# Reshaping a minibinder for the high affinity nerve growth factor receptor

The target is the high affinity nerve growth factor receptor from Araneoidea, or possibly one domain of it.

Target sequence: MLPIRWMAPESITYGKFSLESDVWAYGVVLWEIFTLGKQPYYGHSNDEVVKLILQGILLSPPENSPPFICALMAGCWKTEVKDRFTFPEVYDMISPHIPDSRLVATPSQEDSDLRMDNENYLLPTGVTVLT

Starting binder: SEEAEEVQRLLEGNKREAVEELPGFSPEEKEEIIKLLREANRAYSRFLKRLIKALPYSVKKMRENLKEDMEIVEEYQKAVKKIKKIKKKKKKQ

Here is the predicted structure of the unmutated complex.
């Protein structure tokens, strides 16, 4: 059984599995996380899902997803490989949003990750709170 | 949605000052909003750290982490929902 619901258009059409199709699947797993585990394209048969993907009809992020996360998903789901985000680009998009600013490329930071340093700060950007 | 954008701006802001200056909220309400923003920020930052660590290992690592990341994202979503309730209640009176 092919994992159709996580497959990029080129994987469906040509059987191409690559770093670029992994980026597409990465977006789908991100979608699963923010929907708290919903099945991608719930209510559709596999045949219907193939048609949706090839037509460029995308999964919808949950309404309360942060716009940054929605932008990640959208960039992962570009039909053309040349327009799709690469993993280095995704890394560069995420890293500025991490409060401790030092990029955690080293694999040995698991114990230090249990400490939260942001006691009196929210995230570092200007924003109005008003409705 | 516009509400999701607003919450993300609050989470991305260093904004105890912005909350302190909100018109129409009591000091107690302002402290509750600050507490909830801190909770949401903690969960969101923790999730982003996990997300960036998974990148070198592809989708397989994200799937291994799925349950934990869903729990973290749920914490974020609950805090945001509570903030929206506080703001909605104030809008009505």
């Amino acid at each position: 059984m092919l994992p159709i619901r996580w497959m990029a258009p080129e994987s469906i059409t040509y059987g191409k599995f690559s770093l670029e199709s992994d980026v597409w699947a990465y977006g789908v797993v991100l979608w699963e996380i923010f929907t708290l585990g919903k099945q991608p394209y719930y209510g559709h048969s596999n045949d219907e899902v193939v048609k949706l993907i090839l037509q460029g009809i995308l999964l919808s992020p949950p309404e309360n997803s942060p716009p940054f996360i929605c932008a990640l998903m959208a960039g992962c789901w570009k039909t053309e490989v040349k327009d799709r985000f690469t993993f280095p680009e995704v890394y560069d998009m995420i890293s500025p949003h991490i409060p401790d600013s030092r990029l955690v490329a080293t694999p040995s930071q698991e114990d230090s990750d249990l400490r939260m340093d942001n006691e009196n700060y929210l995230l570092p950007t200007g924003v109005t709170v008003l409705t | 949605s516009e509400e999701a954008e607003e919450v993300q701006r609050l989470l991305e802001g260093n904004k105890r000052e912005a909350v302190e200056e909100l018109p129409g909220f009591s000091p107690e309400e302002k402290e509750e909003i600050i507490k909830l923003l801190r909770e949401a920020n903690r969960a969101y930052s923790r999730f982003l750290k996990r997300l960036i660590k998974a990148l070198p290992y592809s989708v397989k690592k994200m799937r291994e982490n799925l349950k934990e990341d869903m729990e973290i994202v749920e914490e974020y979503q609950k805090a945001v929902k509570k903030i929206k309730k506080i703001k909605k209640k104030k809008k009505k009176q």

All structures and outcomes here are computed, so a prediction rather than an experiment decides how each design fares.

## The hydrophobic faces of helices 3 and 4

The first design makes the mutations S45E+V73I in the binder. S45, on helix 3, rests against target P99, and V73, on helix 4, against target I33 and F34. Put simply, the pair is predicted to make the binder stick more tightly. Both new residues keep the same partners, while a shift in pose brings binder K15 to target L123 and binder K87 to target T131. That adjustment may help, but neither mutation can be credited alone. This design becomes the parent sequence, on which further mutations are made.

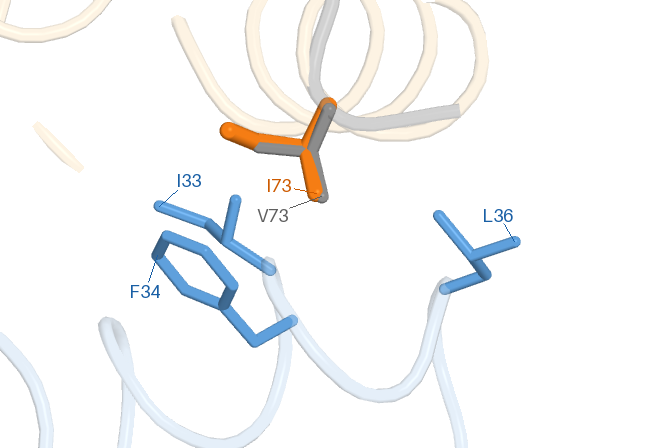
V73I beside target I33, F34 and L36, with the old side chain gray, the new one orange and target residues blue. The close-ups each come from a single predicted structure, whose polar contacts are dashed; the text goes by what most predictions agree on, which may be fewer bonds.

Next comes N14F+L55I. N14, in a binder loop, grazes target N120 and T125, while L55 on helix 3 nestles among target Y26, F87, V90 and Y91. This variant is predicted to be a weaker binder than the parent sequence and is set aside. I55 reaches the same residues, but F14 has no stable partner, and the binder's K15 and K87 contacts disappear. Isoleucine branches close to the backbone and may fit this aromatic pocket less well, though N14F could also be responsible.

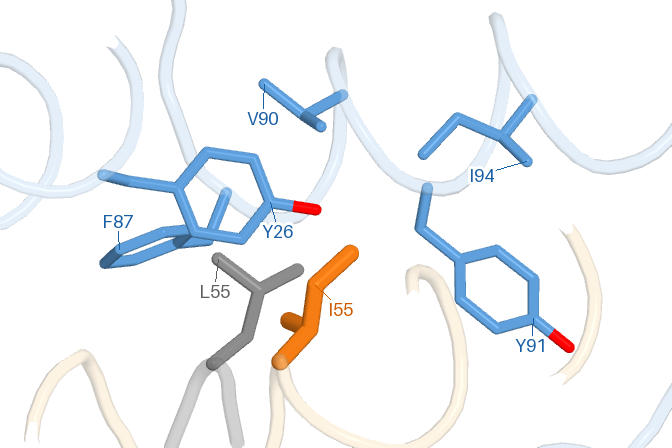
L55I among target Y26, F87, V90, Y91 and I94.

Q8R+I73E changes a helix 1 glutamine that touches target P67 and the isoleucine lying on target I33 and F34. After these mutations, the binder is expected to bind far more loosely, so the parent sequence stays. The variant cannot be placed reliably on the target. A plausible cause is the cost of burying glutamate's charge against nonpolar side chains, although R8 may contribute.

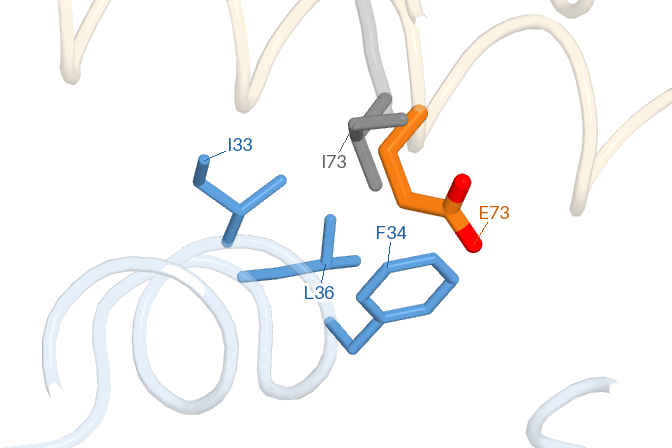
I73E with target I33, F34 and L36.

E74P+Y76R alters helix 4, where E74 meets target L36 and Y76 meets target P66. The predicted interface is far worse than that of the parent sequence, and both mutations are dropped. There is no dependable pose to inspect. Proline lacks the backbone hydrogen that a helix needs, and arginine removes an aromatic ring suited to the target's proline, so either could do the damage.

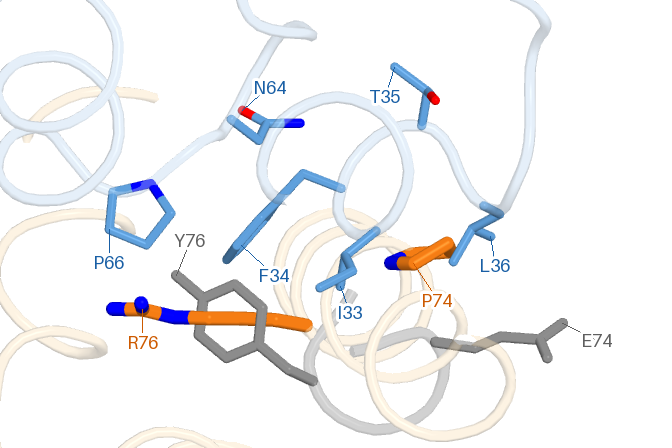
E74P+Y76R laid onto the earlier design's pose, with target I33, F34, T35, L36, N64 and P66.

## Helix 1 and the central contacts

In L10F+M70K, the helix 1 leucine starts against target P124, T125 and G126, and the helix 4 methionine against target I33 and L36. Judged against the parent sequence, the modelled hold is neither firmer nor looser, and the pair is not kept. F10 makes no lasting contact, while K70 lies along target L36 and G37. Lysine's long carbon chain may replace some of methionine's packing.

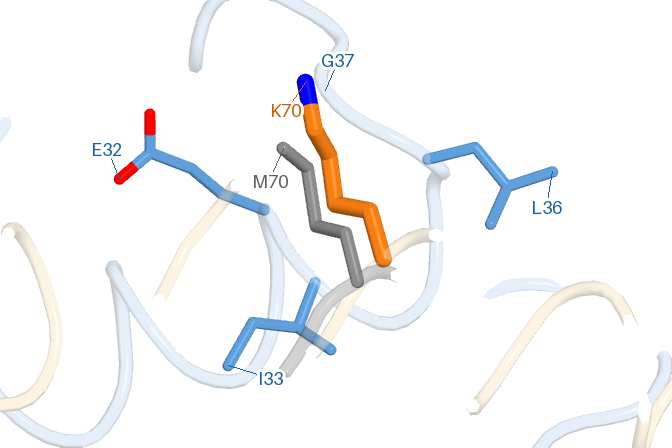
M70K near target E32, I33, L36 and G37.

E5V+L51H replaces a helix 1 glutamate touching target P67 and a helix 3 leucine touching target Y26, L30 and I94. In short, the binder is predicted to stick much as before, leaving the parent sequence unchanged. V5 has no regular partner. H51 gives up target L30 and I94 but keeps Y26 and forms a hydrogen bond to it, which may offset the lost packing.

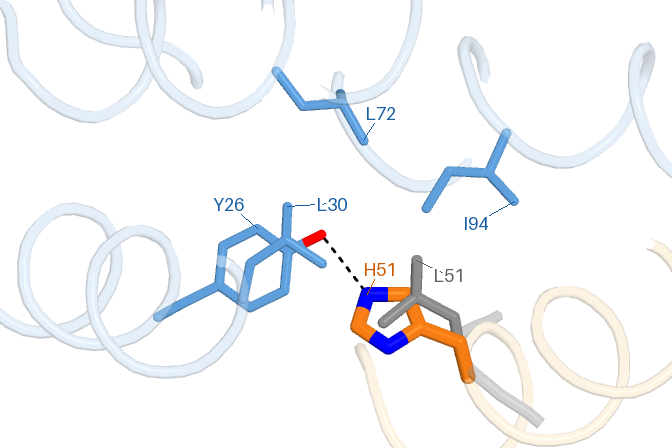
L51H with target Y26, L30, L72 and I94.

E5Y+E6K changes neighbors on helix 1, which touch target P67 and V129 respectively. This variant is essentially no different from the parent sequence in predicted binding and is not adopted. Neither new side chain settles on the target, suggesting that the original contacts contribute little.

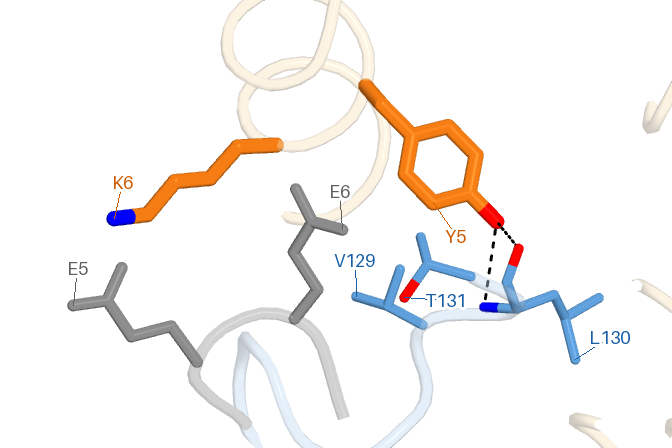
E5Y+E6K, with the old binder laid onto the new pose, near target V129, L130 and T131.

## Helix 3 and the target's proline-rich patches

L48I+K84R changes a helix 3 leucine lying against target H97 and I98, and a helix 4 lysine hydrogen bonded to target N64. With these mutations, the binder is expected to bind more loosely, and the parent sequence stands. R84 keeps the hydrogen bond and I48 adds target F68 and P99, but binder K49 loses target I98 and binder L51 loses target Y26. The shifted helix may be trading well-fitted contacts for poorer ones.

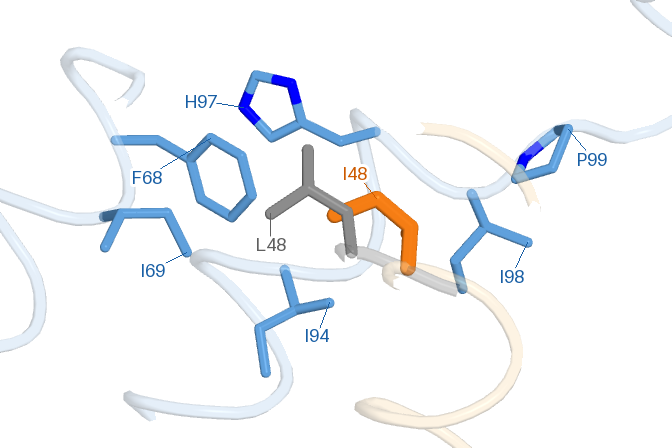
L48I among target F68, I69, I94, H97, I98 and P99.

G13V+R38V puts valine in place of a helix 1 glycine that brushes target N120 and Y121, and a helix 3 arginine that leans on target L122. The computed interface is worse than the parent's, so the design is discarded. Neither valine engages the target consistently. Lost arginine packing or valine's modest tendency to form helices could explain the decline.

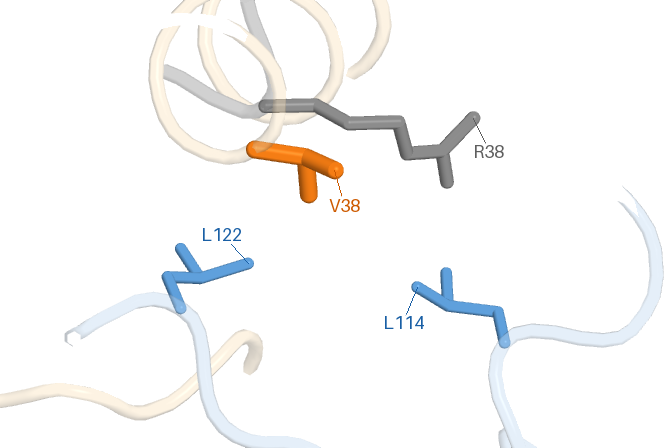
R38V near target L114 and L122.

Y44W+I73V enlarges the helix 3 ring that touches target P66 and I69, and restores the starting valine opposite target I33 and F34. Compared with the parent sequence, the predicted hold is far looser, and neither mutation is carried forward. V73 keeps its partners, and W44 additionally reaches target F34, F68 and P99. However, binder F47 leaves target L30 and binder Y76 leaves target P66. The bulky tryptophan may wedge neighboring contacts apart, though this design does not separate the two mutations.

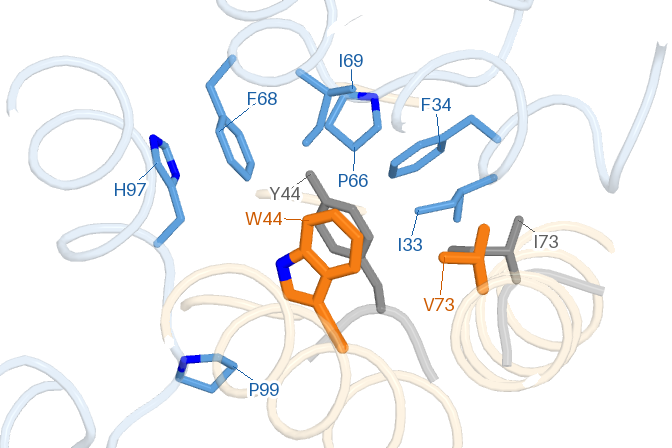
Y44W+I73V with target I33, F34, P66, F68, I69, H97 and P99.

E12S+Y44L swaps that same tyrosine, on target P66 and I69, for leucine and shortens a helix 1 glutamate that skims target H97. Put simply, the binder is predicted to stick about as well as before, so the parent sequence is retained. S12 has no stable contact, while L44 touches target P66 and F68. Position 44 apparently can do without an aromatic ring if it offers a moderately sized hydrophobic group.

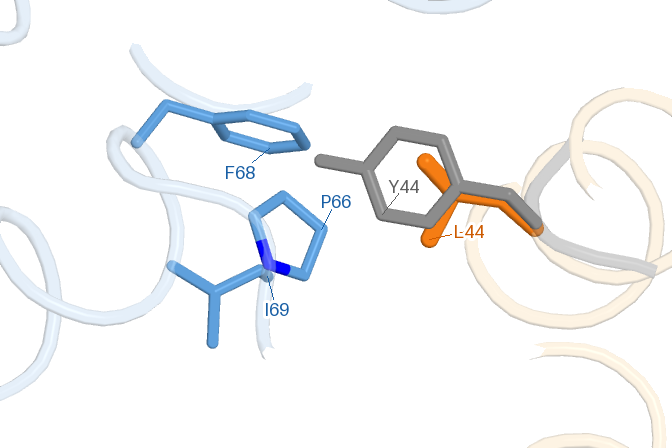
Y44L beside target P66, F68 and I69.

E6D+E45P replaces two glutamates, one on helix 1 against target V129 and one on helix 3 against target P99. The variant is modelled as a much weaker binder than the parent sequence and is rejected. D6 loses its contact, and although P45 still meets target P99, binder Y44 and F47 lose target P66 and L30 respectively. Proline probably distorts helix 3, displacing these nearby side chains.

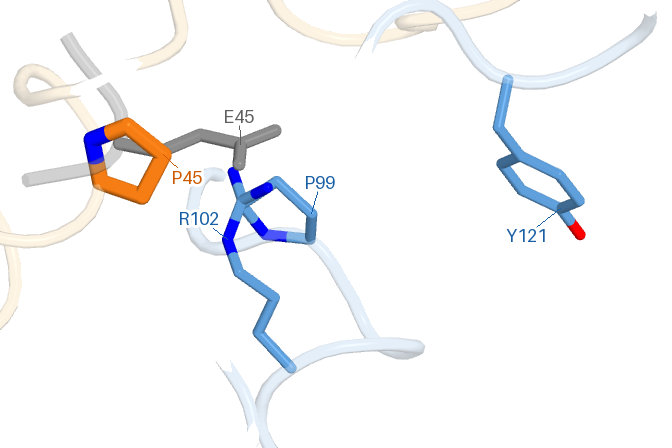
E45P with target P99, R102 and Y121.

## Along helix 4 and across to helix 3

L66K+K87L exchanges residue types on helix 4, where L66 touches target I33 and K87 touches target T131. After the exchange, the binder is predicted to bind more tightly, and this design becomes the parent sequence. K66 lies against target E32 and forms a salt bridge with it, while L87 has no persistent partner. Pairing opposite charges beside the hydrophobic patch is a likely reason, although leucine at 87 might also steady the helix.

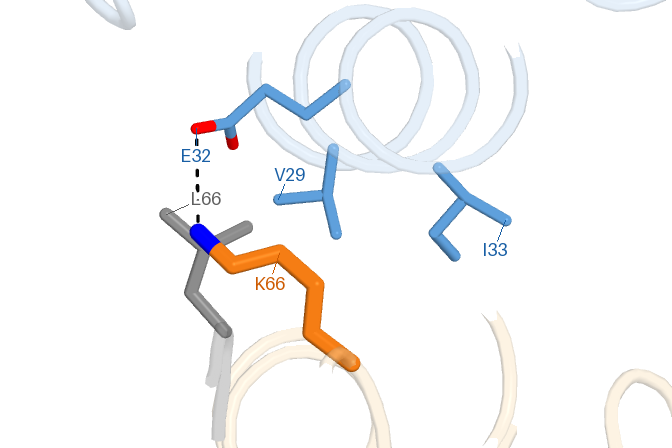
L66K beside target V29, E32 and I33.

L48F+K49L returns to helix 3, where L48 contacts target I94, H97 and I98, and K49 contacts target I98. The predicted interface is worse than that of the new parent sequence, which stays in place. F48 adds target F68 and I69, and L49 keeps its partner, but binder R63 loses target W6 and V29. As with L48I, a differently shaped side chain may nudge the pose at the expense of contacts elsewhere.

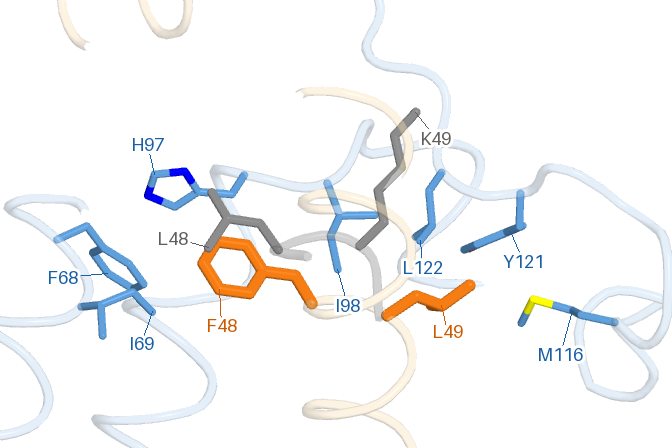
L48F+K49L with target F68, I69, H97, I98, M116, Y121 and L122.

Y57F+I73V changes a loop tyrosine with no stable target contact and again trims the isoleucine on target I33 and F34. Judged against the parent sequence, the computed hold is about equally firm, and the mutations are not kept. F57 remains unengaged, and V73 retains both partners. Valine thus seems adequate here, which points toward tryptophan as the main problem in Y44W+I73V and cautions against crediting V73I for the first design's gain.

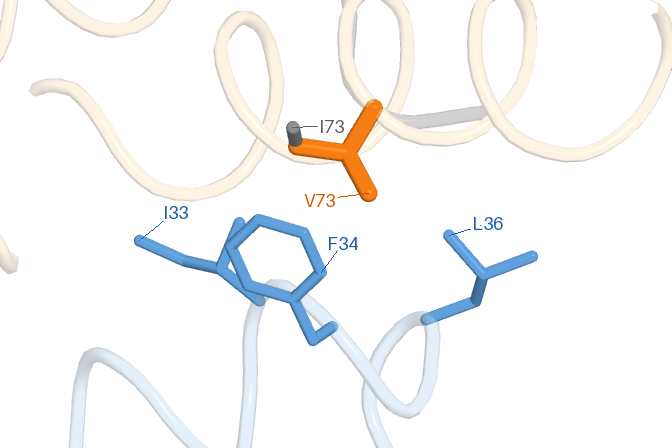
I73V beside target I33, F34 and L36.

Q77R+V80Q alters helix 4, where Q77 hydrogen bonds to the backbone of target F34 and V80 rests on target N64. In plain terms, the pair is predicted to make the binder stick less tightly, so it is dropped. R77 preserves the hydrogen bond, Q80 forms one to the backbone of target N64, and binder N14 and K15 gain target L122 and Y121 respectively. These contacts do not explain the decline.

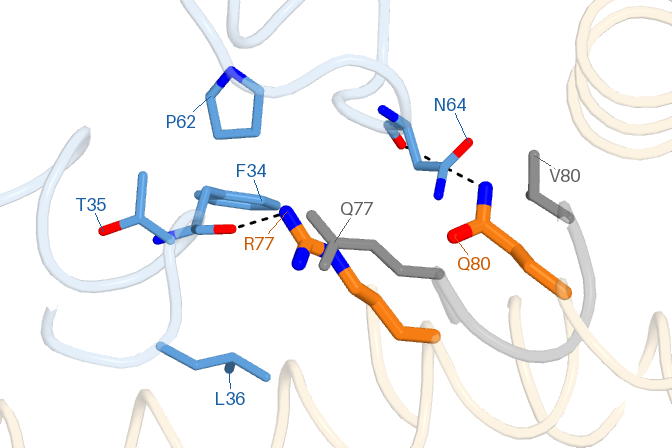
Q77R+V80Q with target F34, T35, L36, P62 and N64.

## The whole interface

The best design carries S45E+L66K+V73I+K87L. Its interface is modelled with confidence, and its predicted binding is far better than that of the starting binder.

Final sequence: SEEAEEVQRLLEGNKREAVEELPGFSPEEKEEIIKLLREANRAYERFLKRLIKALPYSVKKMRENKKEDMEIIEEYQKAVKKIKKILKKKKKQ

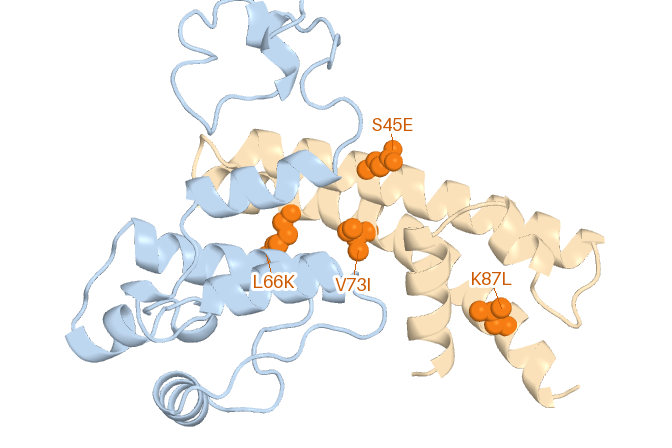
The final complex, with the target pale blue, the binder pale orange and side chains that differ from the start shown as orange spheres.

The predictions favor a broad hydrophobic face built from two binder helices. On helix 3, F47, L48, L51, I52 and L55 cover the target surface around Y26, L30, Y91 and I94. On helix 4, V59, M62, M70 and I73 extend that face across target V29, I33 and F34. Leucine looks preferable at binder positions 48 and 55, while tyrosine or leucine serves at 44, and isoleucine or valine at 73.

Around this core, the favored design uses polar partners: binder K66 pairs with target E32, binder Q77 with the backbone of target F34, and binder K84 with target E63 and N64. Binder positions 5, 6, 10 and 12 appear tolerant, and histidine at 51 and lysine at 70 are accommodated.

Because the mutations come in pairs, individual effects remain inferences. Still, the predictions argue against proline within either contact helix, a negative charge at 73 and tryptophan at 44. They favor side chains that preserve the fit of the whole face over those that merely reach more target residues.